The target is the lineage-specific thermal regulator protein: MRQTPPRKPDALQGTLDLLVLKTLSLGPEHGYGIAAHVQRASDDLLRMEEGSLYPALHRMEQAGWITASWQITDNNRRARVYRLARAGHKRLSDEQARWDRLADGVGRVMRFA

The starting binder is an antibody Fv: VH: QVQLQESGPGLVKPSETLSLTCTVSGFSVRYYYWHWVRQAPGKGLEWLGVIDPSGSTLYNTPFTSRLTISVDTSKNQFSLKLSSVTAADTAVYYCARLAFWEENHWGQGTLVTVSS VL: EIVLTQSPDFQSVTPKEKVTITCRASQSIDDYLHWYQQKPDQSPKLLIKHADELESGIPSRFSGSGSGTDFTLTINSLEAEDAATYYCQQLYNYRYTFGQGTKLEIK

Modelled complex:
Amino acid sequence: MRQTPPRKPDALQGTLDLLVLKTLSLGPEHGYGIAAHVQRASDDLLRMEEGSLYPALHRMEQAGWITASWQITDNNRRARVYRLARAGHKRLSDEQARWDRLADGVGRVMRFA
Amino acid sequence: QVQLQESGPGLVKPSETLSLTCTVSGFSVRYYYWHWVRQAPGKGLEWLGVIDPSGSTLYNTPFTSRLTISVDTSKNQFSLKLSSVTAADTAVYYCARLAFWEENHWGQGTLVTVSS
Amino acid sequence: EIVLTQSPDFQSVTPKEKVTITCRASQSIDDYLHWYQQKPDQSPKLLIKHADELESGIPSRFSGSGSGTDFTLTINSLEAEDAATYYCQQLYNYRYTFGQGTKLEIK
Repeated sequence: MRQTPPRKPDALQGTLDLLVLKTLSLGPEHGYGIAAHVQRASDDLLRMEEGSLYPALHRMEQAGWITASWQITDNNRRARVYRLARAGHKRLSDEQARWDRLADGVGRVMRFA
Repeated sequence: QVQLQESGPGLVKPSETLSLTCTVSGFSVRYYYWHWVRQAPGKGLEWLGVIDPSGSTLYNTPFTSRLTISVDTSKNQFSLKLSSVTAADTAVYYCARLAFWEENHWGQGTLVTVSS
Repeated sequence: EIVLTQSPDFQSVTPKEKVTITCRASQSIDDYLHWYQQKPDQSPKLLIKHADELESGIPSRFSGSGSGTDFTLTINSLEAEDAATYYCQQLYNYRYTFGQGTKLEIK
């Protein structure tokens, strides 16, 4: 019987979290605004789907990394607006450092001749 | 280091359009939120509006019908147009990069007088 | 719309005394609040970020506190150079609005 240690986030989940937290560090955004920003900033290399984005937003809200509230938009409709909380800003720093280390390591392997 | 500088006419006639440009150096305008704030003589700071990286805008409610904020990424500038001005629009106008988690940067401000 | 109401509008104070300025929000804004100092003919200068975190280069006699709807800027042992107008700003939504200001003068 295999003992199941606590799961570490896989690279895809950690990357999604990093992108959401980074986007919200720039300012509050609606869910679709977060997805649009990531796609535009990456020159369409990255795309967030609703099926992945909104569960992540819910999880991050429960963790206290982000908060959300309903706000009136310019067209007088309501939208759920997310914003980065203090704990999320700390988490962003940790996730950025982890990603930088991963990217550096991968890059060294890929340059090896 | 990010630097912002307002430019435009210091005198505008009533009923005409006030037009200002903010030139940004040290950072690309397409990657952050850019704000306009004004201050009438002897009065407090009044937030006018914001433009986001997509070019979408949000304006303070009293200005919704008169205010246009736009961005020109090729010149690394963003701009303000306020139509149908009156003497009440006389103020120092600031462009700014305002953020909760990132550094804030303000222009020096430029006085615009609305007078015949 | 989130409205910030500062108190007092004006206060004449004696050097070395403690000064307290309040900012009340019309709804909870958690800790999404900054405090600025503005001297005549100058751009606003950030003093306190995140309701309670002193900005780099700002003297330690300044402090901020509060969350939700009630916030306080405190100047411990006022100095003459602190004569200025002080503004709170909410950053809870991207309509980054300001309080009406509190002017401090030295007696």

The site centers on two stretches of the target: S25 to E29, where a helix runs into a loop, and R83 to H89, where a strand leads into another helix. Numbering is sequential along each chain, and residues without a heavy-chain or light-chain label belong to the target. All structures and outcomes here are computed predictions, untested at the bench.

Problem: What do heavy-chain W101->Y in CDR-H3 and light-chain Y92->F in CDR-L3 do together?

Solution: Predicted binding is about the same, so the start remains the incumbent, our best design so far. The smaller heavy-chain ring still rests against L84 and H89 but leaves A85 and R86, and a backbone hydrogen bond with S25 replaces the bond to L84. The light-chain phenylalanine preserves the contacts with R83.

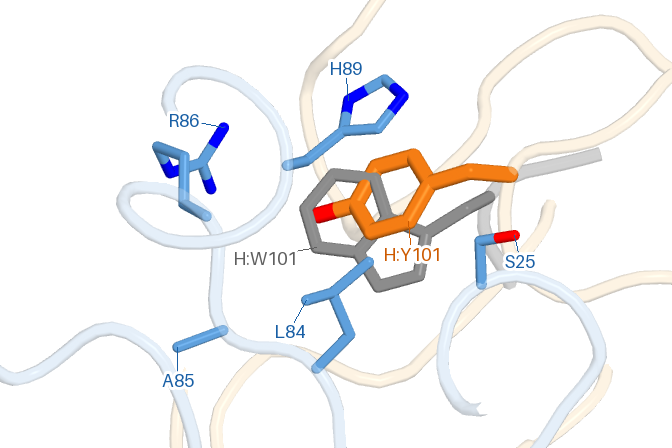
Heavy-chain W101->Y near S25, L84 and H89, with the old side chain gray, the new one orange and target residues blue. The close-ups each come from a single predicted structure, whose polar contacts are dashed; some don't hold up in repeat predictions, and the text doesn't count them.

Problem: How about heavy-chain W101->G with light-chain R95->V in CDR-L3?

Solution: This mutant is a far poorer predicted binder and cannot be placed reliably on the target. Glycine removes the ring that lay against S25, L84 and H89, while valine cannot replace arginine's salt bridge to D74. Either loss could be responsible.

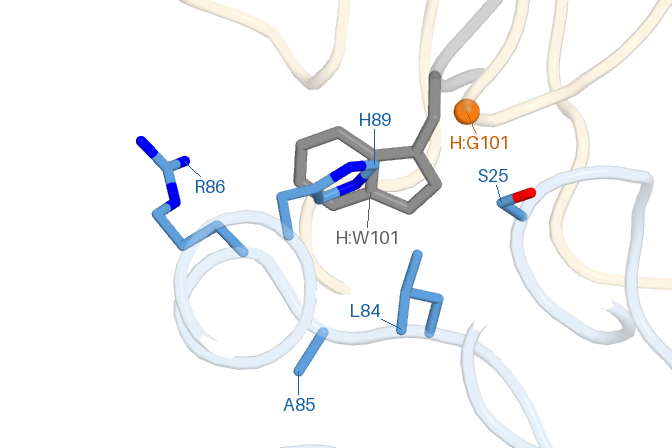
Heavy-chain W101->G near S25, L84 and H89.

Problem: What follows from heavy-chain F100->T in CDR-H3?

Solution: We get a better predicted binder and a new incumbent. Phenylalanine had no steady contact, whereas threonine hydrogen-bonds to the S25 backbone and sits against G27. Heavy-chain A99 now meets L26, and heavy-chain W101 pairs backbones with S25, suggesting that the smaller residue lets the loop settle closer.

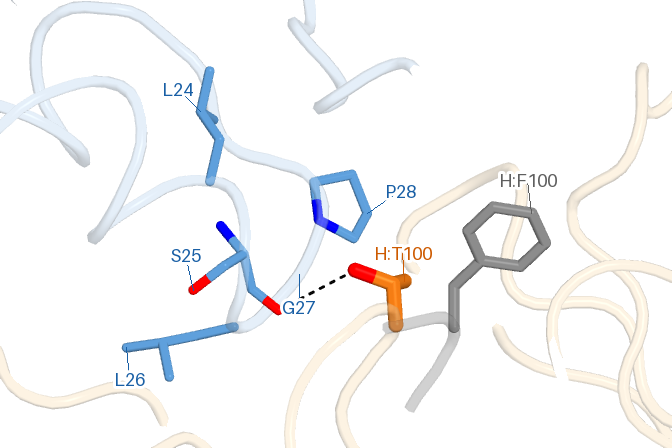
Heavy-chain F100->T beside S25, L26 and G27.

Problem: Does light-chain Y92->F matter on its own?

Solution: It ties with the incumbent, which stays. Both residues lie against R83 and bond to it through their backbone, so the hydroxyl looks dispensable.

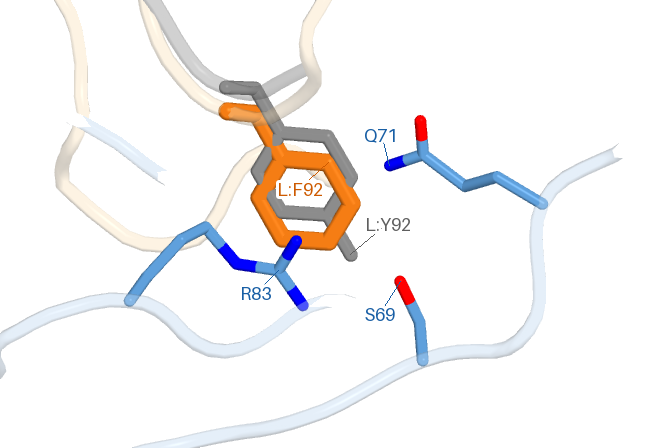
Light-chain Y92->F with S69, Q71 and R83.

Problem: What about heavy-chain T57->V in CDR-H2?

Solution: Predicted binding is essentially unchanged, and the change is dropped. Neither residue has a lasting contact with the target.

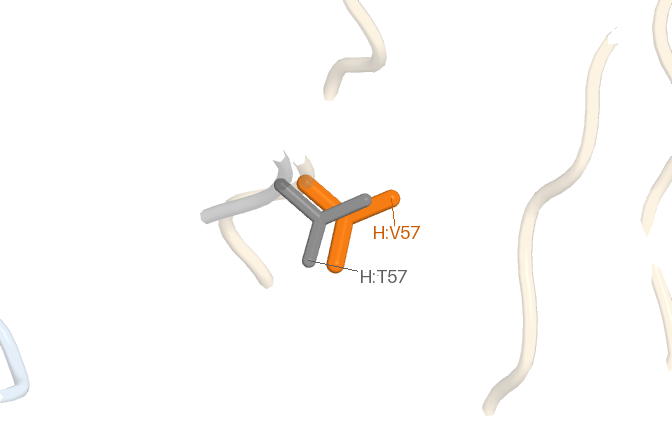
Heavy-chain T57->V, with no target residue near enough to draw.

Problem: How do heavy-chain D52->T in CDR-H2 and light-chain N93->S in CDR-L3 fare?

Solution: The pair makes a better predicted binder, and both carry forward. Serine hydrogen-bonds to Q71, where asparagine only packed, and light-chain Y92 gains a hydrogen bond to R83. Heavy-chain position 52 has no steady contact before or after, though removing its negative charge may suit nearby E29. The two contributions cannot be separated.

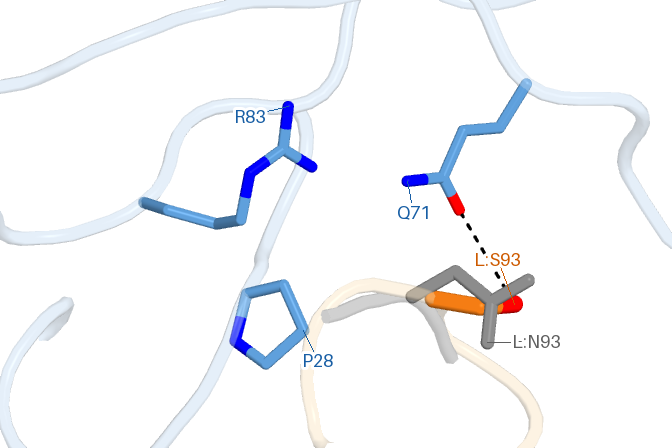
Light-chain N93->S with P28, Q71 and R83.

Problem: What happens when heavy-chain P53->T in CDR-H2 accompanies heavy-chain W101->Y?

Solution: This is a better predicted binder and becomes the incumbent. Threonine keeps proline's packing against H37 and adds a hydrogen bond to it, while losing a backbone bond to R40. Tyrosine holds S25, L84 and H89 but gives up A85, R86 and the bond to the L84 backbone. Elsewhere, light-chain Y32 gains a bond to T67, and light-chain Y92 loses its recent one to R83. A polar partner for H37 is a plausible benefit, but neither change is tested alone.

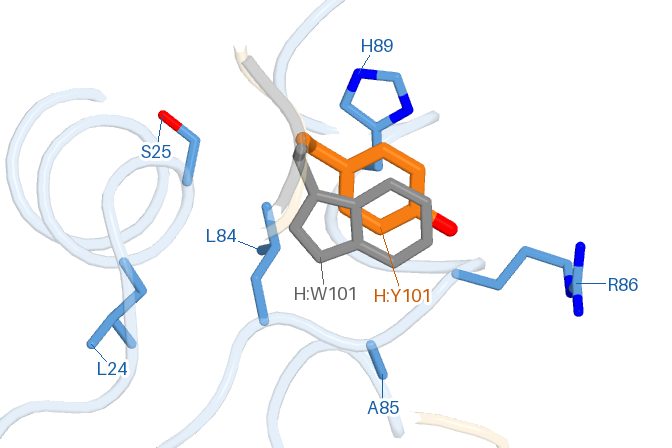
Heavy-chain W101->Y among S25, L84, R86 and H89.

Problem: What does light-chain Y32->D do in CDR-L1?

Solution: The mutant is a comparable predicted binder, so the incumbent stays. Tyrosine packed against R83 and L84 and bonded to T67 and the L84 backbone, while aspartate only grazes R83. New contacts, from heavy-chain S54 to A36 and light-chain Y94 to E29, may compensate.

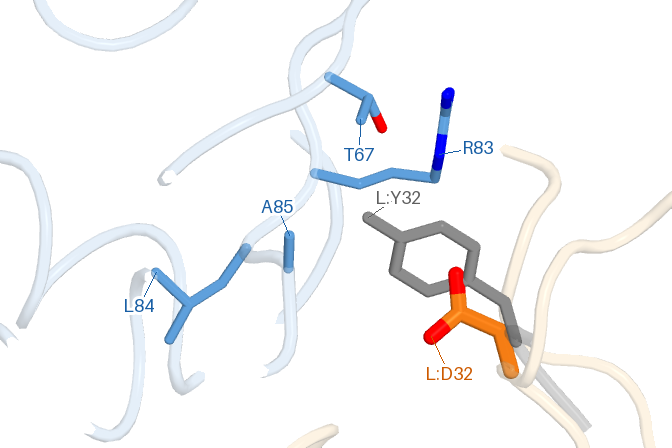
Light-chain Y32->D near T67, R83 and L84.

Problem: And heavy-chain T52->S?

Solution: Predicted binding holds level, and threonine stays. It only brushes E29, so little is lost when serine makes no steady contact.

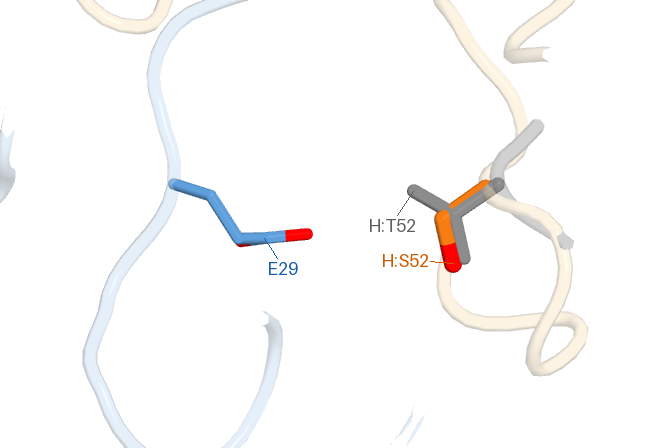
Heavy-chain T52->S beside E29.

Problem: Where does heavy-chain L98->N in CDR-H3 lead?

Solution: It gives a poorer predicted binder and is set aside. Both residues merely skim L26, so direct contact explains little. However, heavy-chain T100 loses its backbone pairing with S25, hinting that leucine supports the loop's shape.

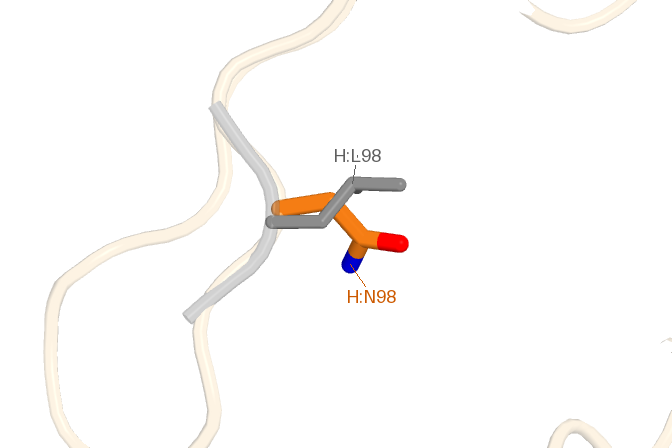
Heavy-chain L98->N, with no target residue close enough to show.

Problem: What if light-chain Y32->D comes with light-chain Y92->H?

Solution: The result is a poorer predicted binder. Aspartate again sheds the contacts of light-chain Y32. Histidine keeps the backbone bond to R83 but loses the one to Q71, along with packing against S69 and R83. Since the aspartate alone was tolerated, the cost probably comes from histidine or from the combination.

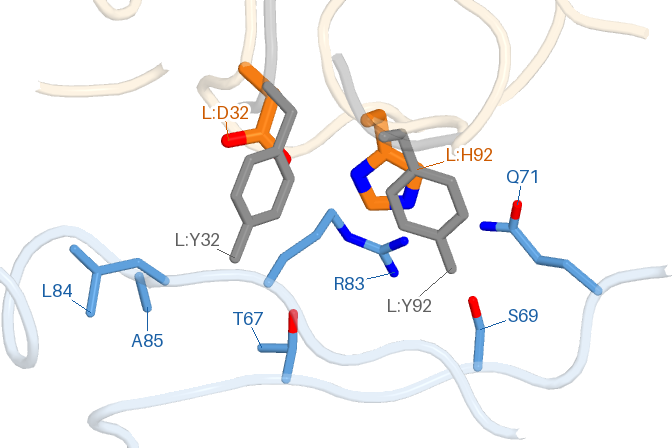
Light-chain Y92->H and Y32->D near T67, S69, Q71 and R83.

Problem: How do heavy-chain Y33->H in CDR-H1 and heavy-chain L58->I in CDR-H2 compare with the incumbent?

Solution: They roughly match it and are not kept. Histidine's ring still meets L26, although tyrosine's hydrogen bond to E29 disappears. Isoleucine, like leucine, scarcely reaches D74.

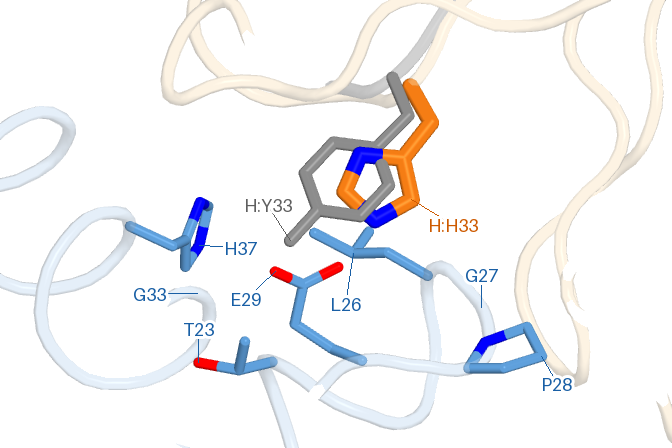
Heavy-chain Y33->H near L26, P28 and E29.

Problem: What comes of light-chain Y92->D plus light-chain Y94->T, both in CDR-L3?

Solution: Predicted binding is similar, leaving the incumbent in place. Aspartate trades ring packing for a salt bridge with R83 and keeps the backbone bonds to Q71 and R83. Light-chain D30 also pairs with R83, so charge may be standing in for packing. Threonine still contacts P28 and V81 but loses a backbone bond to Q71.

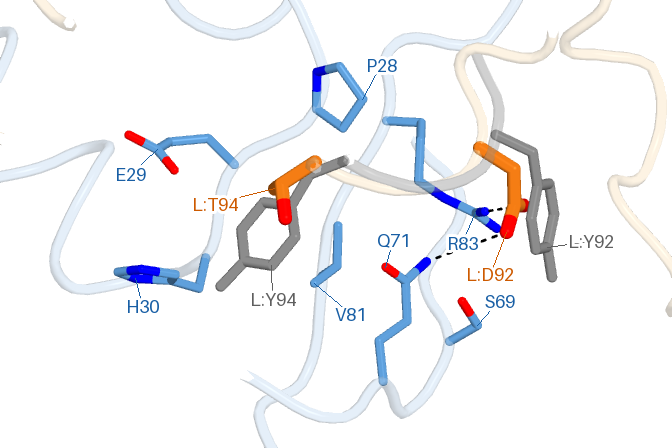
Light-chain Y94->T and Y92->D with P28, Q71, V81 and R83.

Problem: What is the effect of heavy-chain R30->F in CDR-H1 with light-chain D30->T in CDR-L1?

Solution: Together they make a poorer predicted binder. Arginine formed a salt bridge with D43 and bonded to the R40 backbone, while phenylalanine just leans on R40. The light-chain change removes a faint contact with T67. A greasy ring in polar surroundings or the loss of an acid near R83 could each contribute.

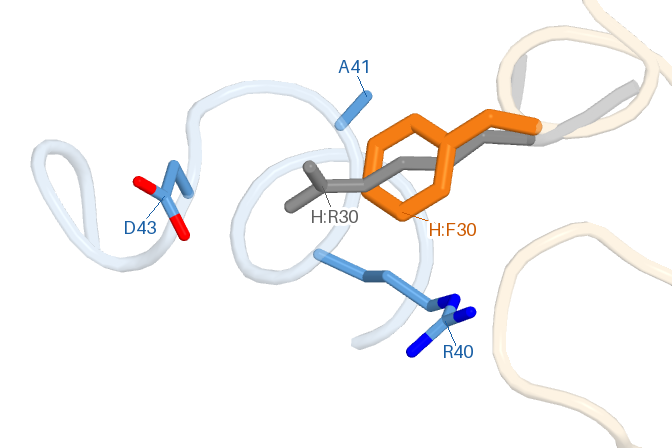
Heavy-chain R30->F near R40, A41 and D43.

Problem: How does light-chain Y92->F behave in the current incumbent?

Solution: It is again neutral, and tyrosine stays. Contact with S69 goes, but packing against R83 and the backbone bonds to Q71 and R83 survive.

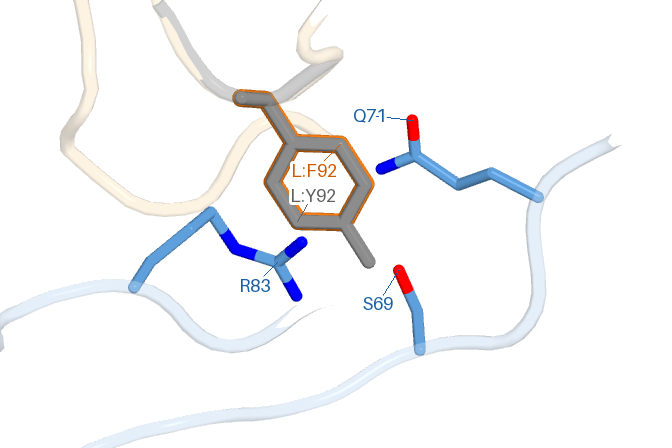
Light-chain Y92->F beside S69, Q71 and R83.

Problem: What about heavy-chain R30->Q with heavy-chain Y59->A in CDR-H2?

Solution: This is an equivalent predicted binder, so the incumbent holds. Glutamine loses arginine's links to R40 and D43, alanine stays as marginal to D74 as tyrosine was, and light-chain Y92 gains a bond to R83. The D43 salt bridge thus seems optional, and its loss alone is unlikely to explain the heavy-chain R30->F mutant.

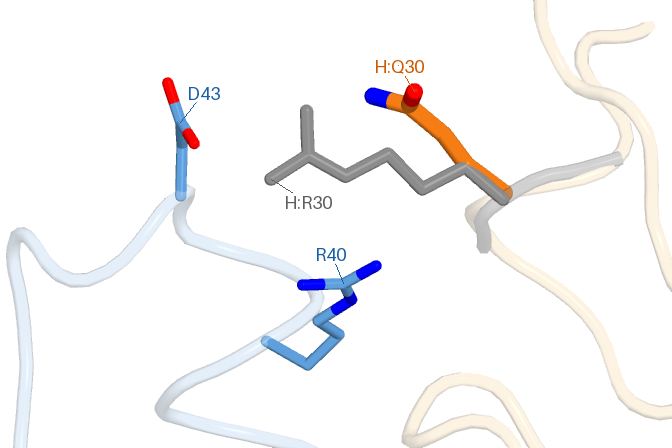
Heavy-chain R30->Q near R40 and D43.

Problem: What does light-chain Y94->I do?

Solution: It yields a better predicted binder, which takes over as incumbent. Isoleucine keeps the backbone bond to Q71 and the packing against V81, but leaves P28. No new contact explains the gain, though a compact hydrophobic side chain may fit more easily here.

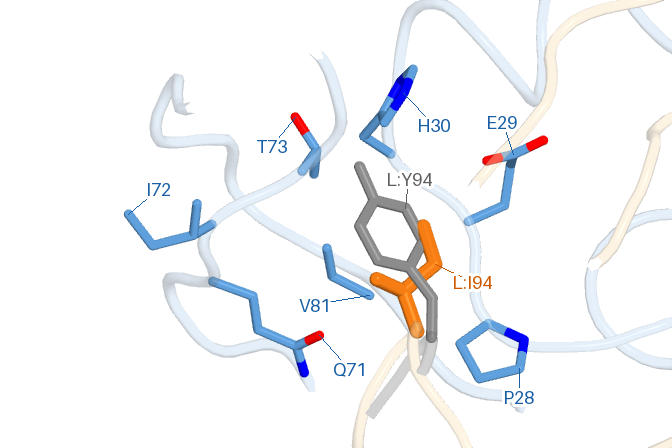
Light-chain Y94->I with P28, Q71 and V81.

That mutant is the best overall and a far better predicted binder than the start, with a confidently modelled interface. It carries heavy-chain D52->T, P53->T, F100->T and W101->Y, plus light-chain N93->S and Y94->I.

Its sequence is: VH: QVQLQESGPGLVKPSETLSLTCTVSGFSVRYYYWHWVRQAPGKGLEWLGVITTSGSTLYNTPFTSRLTISVDTSKNQFSLKLSSVTAADTAVYYCARLATYEENHWGQGTLVTVSS VL: EIVLTQSPDFQSVTPKEKVTITCRASQSIDDYLHWYQQKPDQSPKLLIKHADELESGIPSRFSGSGSGTDFTLTINSLEAEDAATYYCQQLYSIRYTFGQGTKLEIK

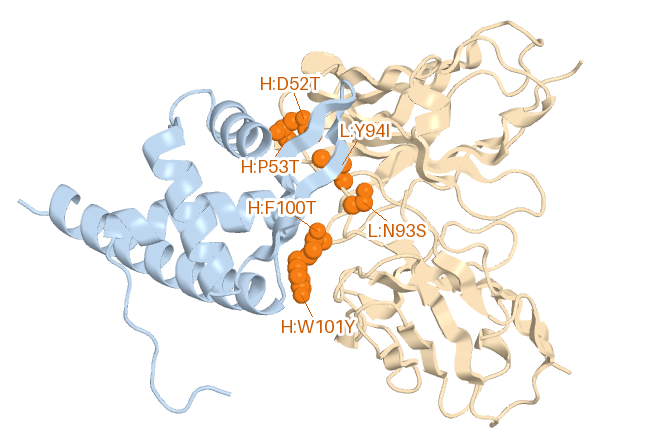
The final complex, with the target pale blue, the binder pale orange and side chains that differ from the start as orange spheres.

So what does this target want? The predictions favor a CDR-H3 lying close along S25 and L26, with leucine at heavy-chain 98, a small threonine at heavy-chain 100 and an aromatic ring at heavy-chain 101 against L84 and H89. The favored designs also have a small neutral residue at heavy-chain 52 and hydroxyls at heavy-chain 53 and light-chain 93, facing H37 and Q71, though these arrived in paired changes.

Along the target's strands, the predictions favor isoleucine at light-chain 94 against V81, and accept tyrosine, phenylalanine or, in one pairing, aspartate at light-chain 92 beside R83. Light-chain D31, D52 and E53 surround R86 with negative charge, although no mutant probes them.

The predictions argue against asparagine at heavy-chain 98 and against three combinations: heavy-chain W101->G with light-chain R95->V, light-chain Y32->D with light-chain Y92->H, and heavy-chain R30->F with light-chain D30->T.